Scientist: The target is a Fis family transcriptional regulator from Lacimicrobium: MNRNHKKTEASLVKALTLACEEIKSWEVGFSWLTHTVDYPHFPQSLVITCVFETDENVQTMINTSQDIRLRAEITSQLKRAQLLLQNPQQHIALDSEQSCHREHQGNWRKRLEGG

The starting nanobody, numbered sequentially, is: QVQLQESGGGLVQAGGSLRLSCAASGNTFDIYTMGWYRQAPGKERELVASIYIDGLAYYADSVKGRFTISRDNAKNTVYLQMNSLKPEDTAVYYCAALESGGGVALNPHSSLWDYWGQGTQVTVSS

Predicted starting complex, target first:
Amino acid sequence: MNRNHKKTEASLVKALTLACEEIKSWEVGFSWLTHTVDYPHFPQSLVITCVFETDENVQTMINTSQDIRLRAEITSQLKRAQLLLQNPQQHIALDSEQSCHREHQGNWRKRLEGG
Amino acid sequence: QVQLQESGGGLVQAGGSLRLSCAASGNTFDIYTMGWYRQAPGKERELVASIYIDGLAYYADSVKGRFTISRDNAKNTVYLQMNSLKPEDTAVYYCAALESGGGVALNPHSSLWDYWGQGTQVTVSS
């Protein structure tokens, strides 16, 4: 990873740290988030995966429109870090520990790589 | 390519302090996010603290204000200063490394880490 990519990664980590702390405070079954990126294709390649405990937590987020709130919080923190996304919805995915356990035996590396 | 060796564990009285060290072999330490996990008997391994390449640190709620993670890139070493220890801090503590740019977040899932140490036992008696 070159020096420009290291700067971008540091900015992502800081912004997503702040977003993660805010979302944890909503007490909606949120567990953790992470990002994946292929830096030669940044920003289009950026995917932020927000992980909830259960499938029901994710469905409740959607049914109560809190998924919109979550996307807005992440977008706001990225914007404060000078990381502007054209189509934030395309970059933010909701997932669950239940789905990962069911589909990838709890292996997040495999699931996040598309395996 | 990277080997991690923990040291500094042991037996300590409640309220006491310990400092864990994790030495990394290799010449690329400065591209890794470093983390400390712990595993108590019968429980799943849990993230205790992590530190990014620029020094930004994350802490589990159960240790905030008591534990401090730090790194010394010149010595290829990460530290965990543990103060005000409680019996519930008793666990095997593991050092872990994750190459930055591969999905680093505040609290990455344990399956995302590239390298793990063998662990050091910390026992806190009352």
């Amino acid at each position: 990873m070159n020096r420009n990519h290291k700067k971008t990664e540091a900015s992502l980590v800081k912004a997503l740290t702040l977003a993660c702390e805010e979302i944890k405070s909503w007490e909606v079954g949120f567990s953790w988030l992470t990002h994946t990126v292929d830096y030669p294709h940044f920003p289009q390649s950026l995917v932020i995966t927000c992980v909830f405990e259960t499938d029901e937590n994710v469905q409740t987020m959607i049914n109560t429109s809190q998924d919109i709130r979550l996307r807005a919080e992440i977008t706001s923190q990225l914007k404060r870090a000078q990381l502007l996304l054209q189509n934030p919805q395309q970059h933010i995915a909701l997932d669950s520990e239940q789905s990962c356990h069911r589909e990838h035996q709890g292996n997040w590396r495999k699931r996040l790589e598309g395996g | 390519q990277v080997q991690l060796q923990e040291s500094g564990g042991g037996l300590v009285q409640a309220g006491g302090s310990l400092r864990l060290s994790c030495a990394a072999s290799g010449n690329t330490f400065d591209i890794y996010t470093m983390g400390w996990y712990r595993q108590a008997p019968g429980k799943e391994r849990e993230l205790v603290a992590s530190i990014y390449i620029d020094g930004l640190a994350y802490y589990a709620d159960s240790v905030k204000g008591r534990f401090t993670i730090s790194r010394d890139n010149a010595k290829n070493t990460v530290y965990l200063q543990m103060n005000s220890l409680k019996p519930e801090d008793t666990a095997v503590y593991y050092c872990a490394a994750l190459e930055s740019g591969g999905g680093v977040a505040l609290n990455p899932h344990s399956s995302l880490w590239d390298y793990w140490g063998q662990g050091t036992q910390v026992t806190v008696s009352s």

Every structure and binding effect here is a computational prediction, not a measurement.

The first mutant carries His109Phe and Asp114Ser in the binder's CDR3 loop. His109 rests against target Trp32 and Trp108, and Asp114 forms a salt bridge with target Arg109. Would it outcompete the starting design, our reference?

Colleague: No, it is predicted to lose. No reliable pose emerges. Losing the charge pair may hurt, but the phenylalanine could too.

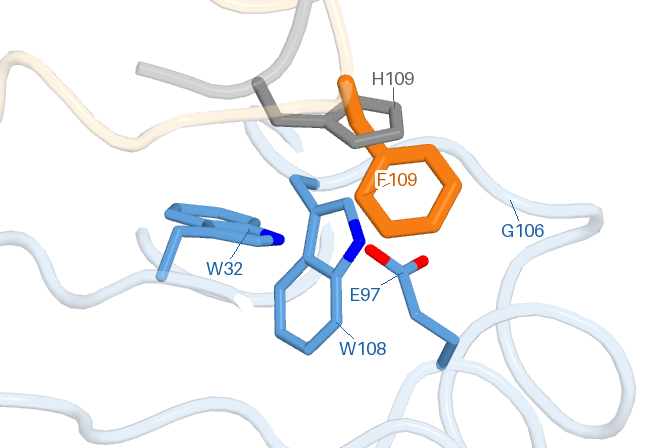
His109Phe overlaid on the earlier pose near target Trp32 and Trp108, with the old side chain gray, the new orange and target residues blue. Dashes in these pictures mark polar contacts in a single prediction; the discussion ignores those that don't recur across predictions.

Scientist: Binder Leu112 nestles among target Trp32, Trp108, Arg109 and Leu112. Is weaker binding expected from Leu112Asp plus Asp114Glu at the salt bridge?

Colleague: Yes, weaker binding is predicted. The placement is uncertain, but a carboxylate probably suits that largely hydrophobic patch poorly.

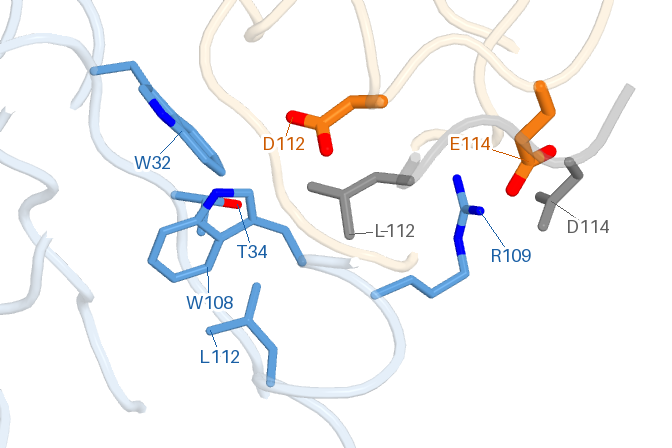
Leu112Asp and Asp114Glu near target Trp32, Trp108 and Arg109.

Scientist: In CDR3, Asn107 hydrogen-bonds to target Ser31's backbone, while Pro108 has no lasting contact. Do Asn107Ser and Pro108Gly make the binder less sticky?

Colleague: No, it is predicted to be stickier, and becomes the reference. Ser107 only grazes target Trp32 and Leu33, and Gly108 stays unengaged, so contacts don't explain the gain.

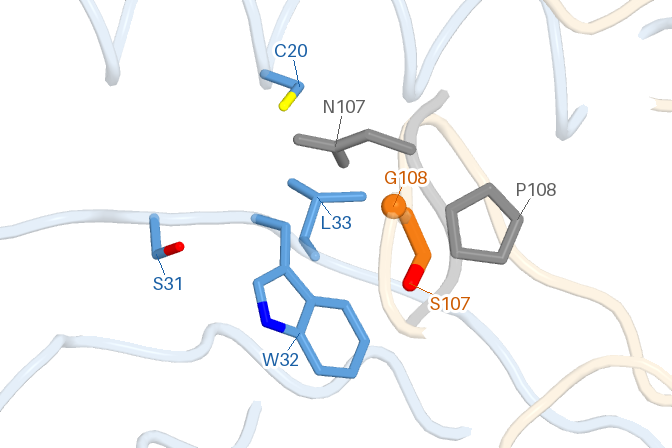
Asn107Ser and Pro108Gly near target Ser31, Trp32 and Leu33.

Scientist: CDR3's Leu106 leans on target Thr17. How would Leu106Gly change engagement?

Colleague: Predicted engagement is about unchanged, so the reference stays. Glycine brushes target Cys20, Ser31 and Trp32; the leucine seems dispensable.

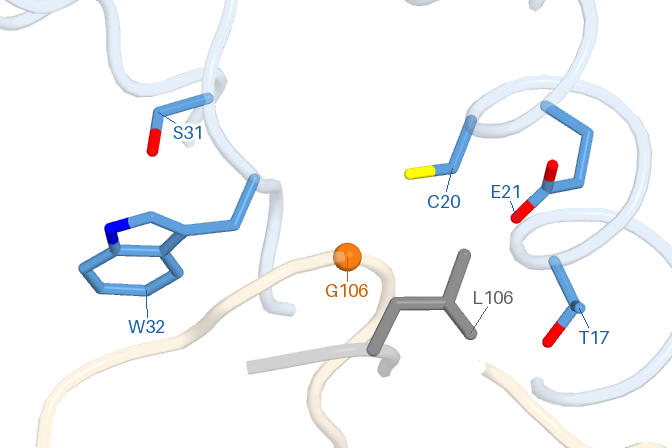
Leu106Gly near target Thr17, Cys20 and Trp32.

Scientist: CDR2's Ile53 has no consistent partner, while CDR3's Ser111 hydrogen-bonds to target Trp108's backbone. Is Ile53Leu with Ser111Thr likely to harm binding?

Colleague: Yes, harm is predicted, with no dependable pose. Threonine's extra methyl might crowd that bond, though either mutation could be responsible.

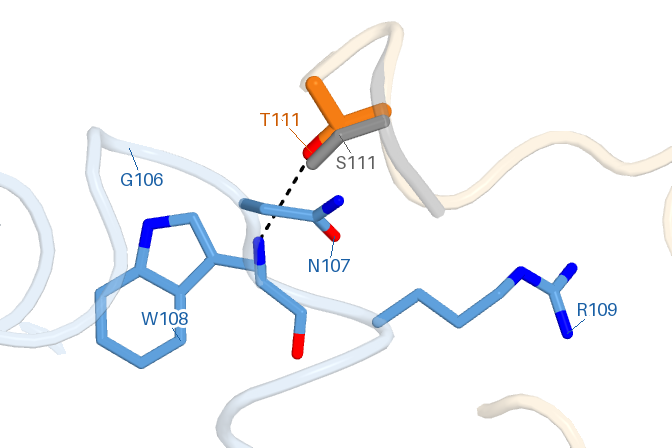
Ser111Thr near target Asn107, Trp108 and Arg109.

Scientist: CDR2's Tyr52 touches target Val13, and binder Leu112 meets target Trp32, Trp108 and Arg109. Do Tyr52Arg and Leu112Val push affinity up or down?

Colleague: Far down, by prediction. The new contacts are unresolved, but adding charge at one packing site and shortening the side chain at another could disturb both.

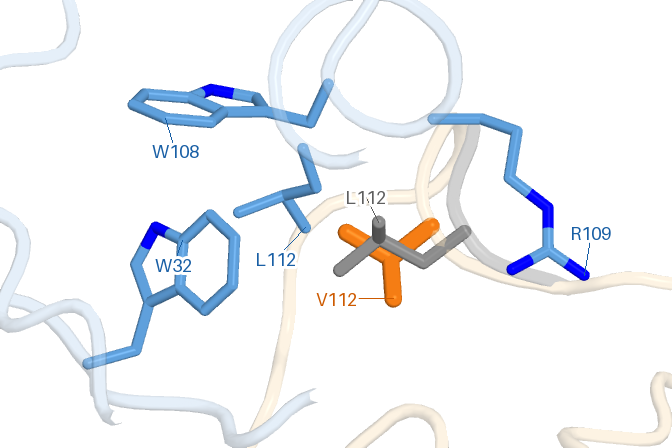
Leu112Val near target Trp32, Trp108 and Arg109.

Scientist: CDR2's Asp54 and Tyr58 skim target Ala10 and Thr17 respectively, and binder Ser107 grazes target Trp32 and Leu33. Would a mutant with Asp54Ile, Tyr58Phe and Ser107Glu outcompete the reference?

Colleague: No, it is expected to lose. With faint old contacts and no trustworthy new pose, the cause is unclear.

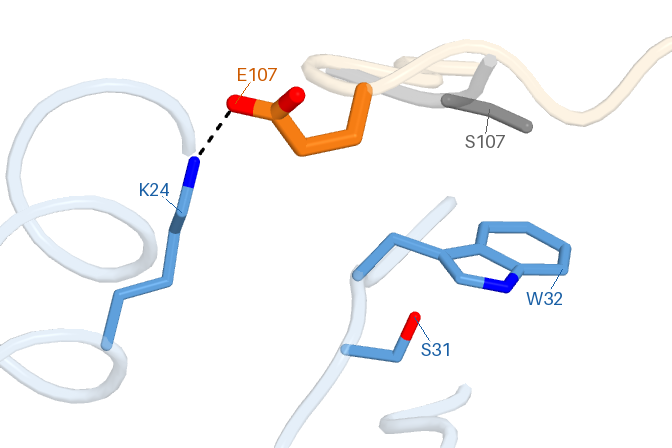
Ser107Glu near target Lys24, Ser31 and Trp32.

Scientist: CDR1's Asp30 just reaches target Lys6, and binder Asp114 pairs with target Arg109. Is weaker binding predicted with Asp30Phe and Asp114Ile?

Colleague: Yes, much weaker binding is expected, without a clear pose. Isoleucine cannot form the salt bridge, which may be part of the cost.

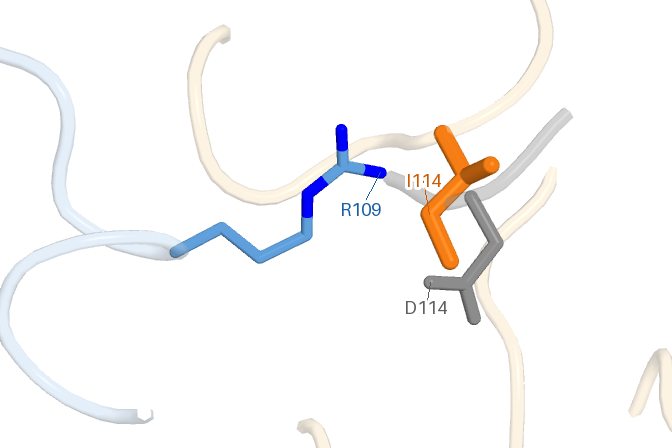
Asp114Ile near target Arg109.

Scientist: In CDR3, Gly101's backbone hydrogen-bonds to target Glu9. Does Gly101Ala make the binder less sticky?

Colleague: Yes, less sticky, the prediction says. Its placement is unsettled; the loop may need glycine's small size or backbone freedom here.

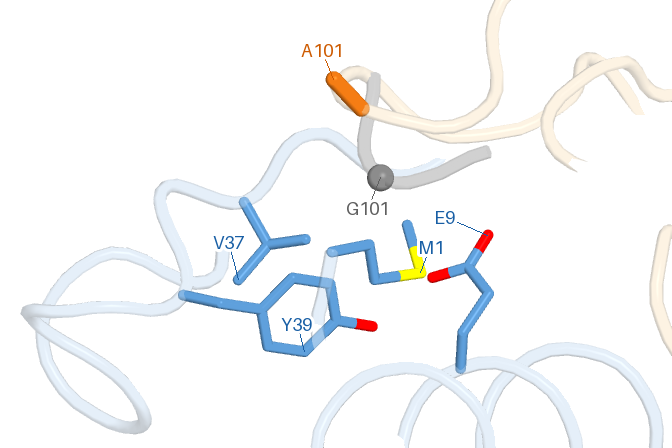
Gly101Ala near target Glu9, Val37 and Tyr39.

Scientist: CDR1's Tyr32 lacks a stable contact, and CDR3's Val104 lightly touches target Thr34. How would Tyr32Ser with Val104Ser change engagement?

Colleague: Predicted engagement strengthens greatly, making this the reference. Ser32 stays unengaged, while Ser104 lies against target Thr34 and hydrogen-bonds through its backbone to target Thr34 and His35. Binder Ser107 now bonds to target Leu33's backbone, and binder Tyr58 and Ser100 reach target Glu21 and Met1 respectively. This version of the loop may fit the target's strand better, though neither mutation is isolated.

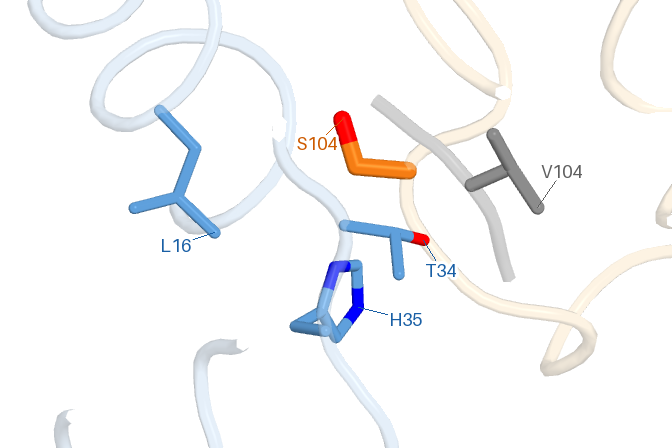
Val104Ser near target Thr34 and His35.

Scientist: Binder Tyr52 covers target Ala10 and Val13, while in CDR3 Ser100 meets target Met1 and Ser107 bonds to target Leu33. Do Tyr52Met, Ser100Asn and Ser107Met push affinity up or down?

Colleague: Computed affinity falls sharply. Met52 keeps the packing, Asn100 hardly reaches target Met1, and Met107 trades its hydrogen bond for contact with target Thr17 and Cys20. That trade may be a poor one.

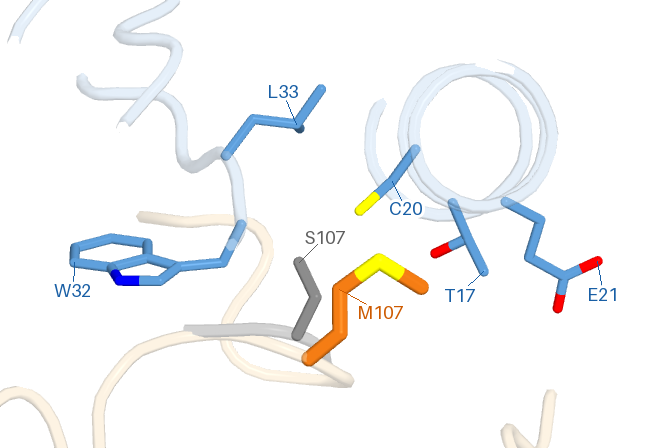
Ser107Met near target Thr17, Cys20 and Leu33.

Scientist: CDR3's Gly102 grazes target Glu9. Is Gly102Lys likely to be harmful?

Colleague: No, a large benefit is predicted, and it becomes the reference. Lys102 hydrogen-bonds backbone to backbone with target Val37, and binder Tyr52 gains packing and a hydrogen bond with target Glu9. Replacing glycine may steady the loop; no salt bridge appears.

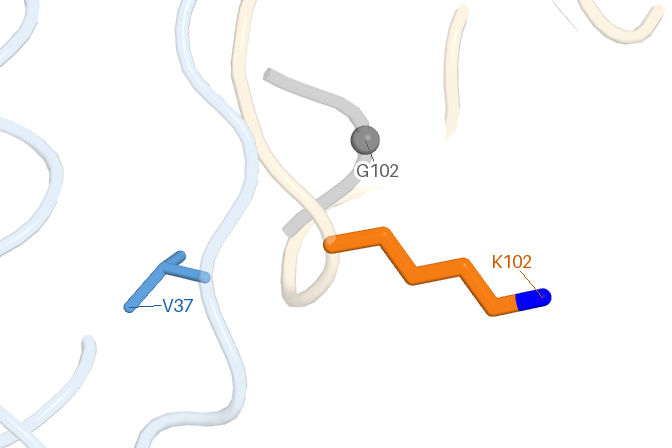
Gly102Lys near target Val37.

Scientist: Binder Leu106 now contacts target Val13 and Thr17, and binder His109 target Trp32 and Trp108. Would Leu106Gly with His109Ser outcompete the reference?

Colleague: Plausibly not; they look evenly matched in the prediction. Ser109 still meets both tryptophans, and Gly106 makes only light contact. New hydrogen bonds, from binder Ser100 to target Glu9 and binder Gly101 to target Val37, may offset lost CDR2 packing.

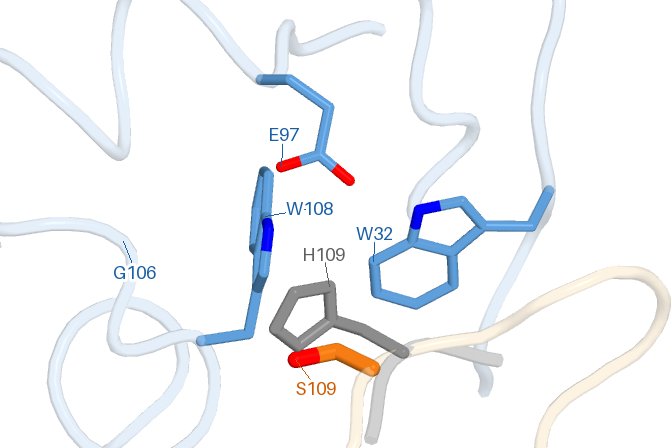
His109Ser near target Trp32 and Trp108.

Scientist: CDR3's Glu99 has no regular partner, while Ser104 bonds to target Thr34 and His35. Is weaker binding expected from Glu99Arg and Ser104Val?

Colleague: Yes, far weaker binding is predicted. Val104 loses those bonds, which may matter in this loop. Arg99 finds no partner, but its reversed charge could also contribute.

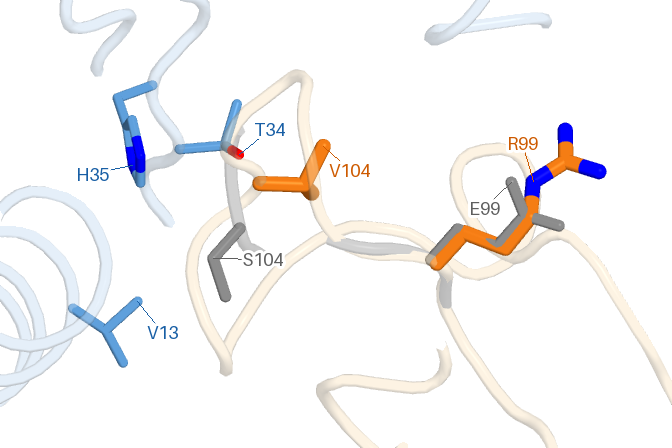
Ser104Val and Glu99Arg with target Val13, Thr34 and His35.

Scientist: Binder Gly101 bonds to target Glu9, and binder Leu112 sits against target Trp32, Thr34, Trp108 and Arg109. Do Gly101Arg and Leu112Ile make the binder less sticky?

Colleague: Yes, much less sticky, as modelled. Binder Arg101 and Tyr52 lose their bonds to target Glu9, and Ile112's packing shrinks to the tryptophans. Since alanine also hurt at 101, losing glycine is a reasonable suspect.

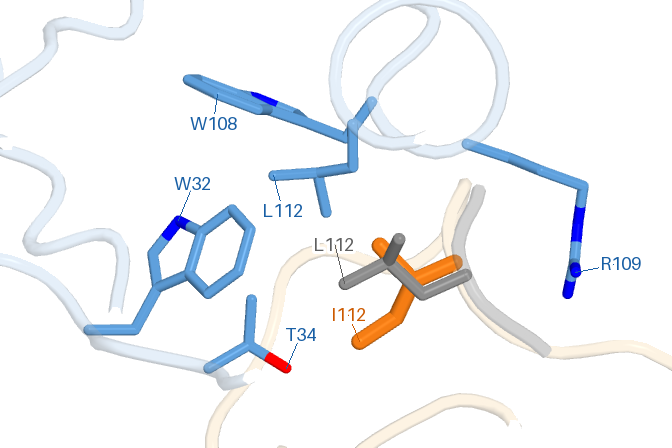
Leu112Ile near target Trp32, Thr34 and Trp108.

Scientist: How would Leu106Gly, His109Ser and Ser110Pro change engagement? The leucine touches target Val13 and Thr17, the histidine the target tryptophans, and CDR3's Ser110 nothing consistently.

Colleague: Modelled engagement stays about level. Ser109 keeps the tryptophan contacts and Pro110 has no partner. Bonds gained with target Glu9 and Val37 may again balance lost CDR2 packing.

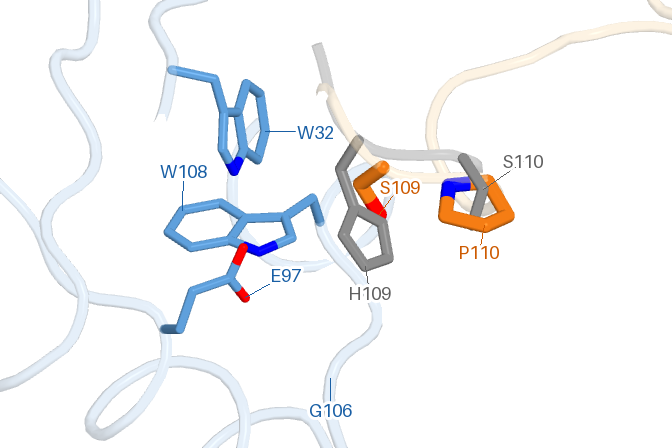
His109Ser and Ser110Pro near target Trp32 and Trp108.

Scientist: Is Leu106Gly alone, removing the side chain against target Val13 and Thr17, likely to harm this reference?

Colleague: No, it is predicted to be neutral. Gly106 skims target Cys20, Ser31 and Trp32. The same bonds to target Glu9 and Val37 appear while binder Tyr58 releases target Cys20, Glu21 and Lys24, apparently an even exchange.

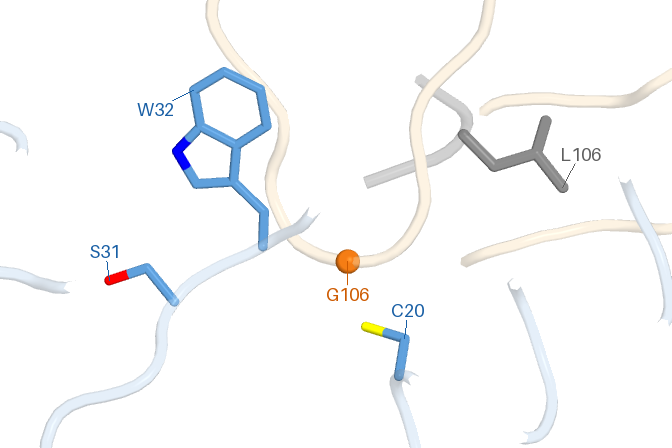
Leu106Gly near target Cys20, Ser31 and Trp32, with the old binder overlaid on the new pose.

Scientist: Binder Ser104 still bonds to target Thr34 and His35, Leu106 meets target Val13 and Thr17, and Ser110 is unengaged. Do Ser104Val, Leu106Gly and Ser110Pro push affinity up or down?

Colleague: Up, by prediction, giving a new reference. Val104 and Gly106 touch only lightly around target Trp32, and binder Ser100 and Gly101 bond to target Glu9 and Val37 respectively. Neutral mutants make those bonds too, so they don't explain the gain. Valine may fit better once the loop changes at 106 and 110.

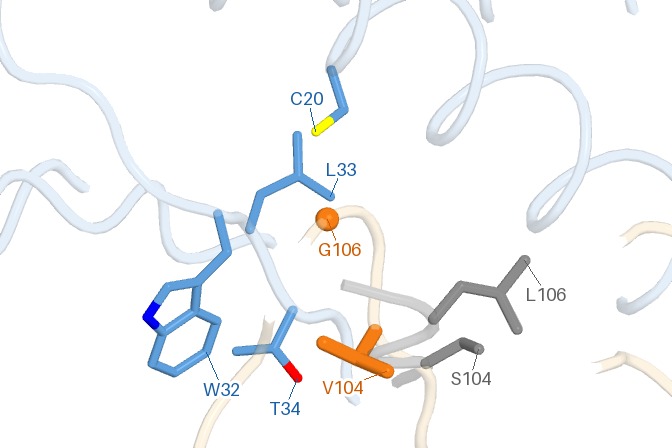
Ser104Val and Leu106Gly near target Cys20, Trp32 and Thr34, with the old binder overlaid on the new pose.

Scientist: Which design is best overall?

Colleague: That last mutant, predicted to bind far better than the start. It carries Tyr32Ser, Gly102Lys, Leu106Gly, Asn107Ser, Pro108Gly and Ser110Pro, with valine restored at 104: QVQLQESGGGLVQAGGSLRLSCAASGNTFDISTMGWYRQAPGKERELVASIYIDGLAYYADSVKGRFTISRDNAKNTVYLQMNSLKPEDTAVYYCAALESGKGVAGSGHPSLWDYWGQGTQVTVSS

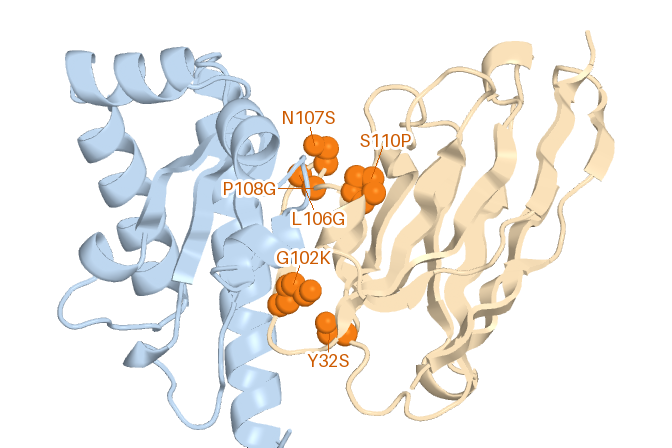
The final complex, with the target pale blue, the binder pale orange and side chains that differ from the start as orange spheres.

Scientist: What does this target want from a binder?

Colleague: The predictions favor a CDR3 that pairs backbone to backbone: binder Gly101, Gly103 and Ala105 with target Val37, His35 and Leu33 respectively. On the target's helix, they favor aromatic Tyr52 and hydrophobic Leu56 from CDR2 around target Val13, with binder Tyr52 and Ser100 hydrogen-bonding to target Glu9. Binder Leu112 and His109 cover target Trp32 and Trp108, while small, polar Ser111 bonds to nearby target backbone.

Within the binder, they prefer lysine over glycine at 102 and tolerate glycine at 106, alone or with serine at 109; position 104 seems to depend on context. They argue against replacing Gly101. Less certainly, because those mutations come in combinations, they disfavor large side chains at 107 and replacing Tyr52, Ser111, Leu112 or Asp114.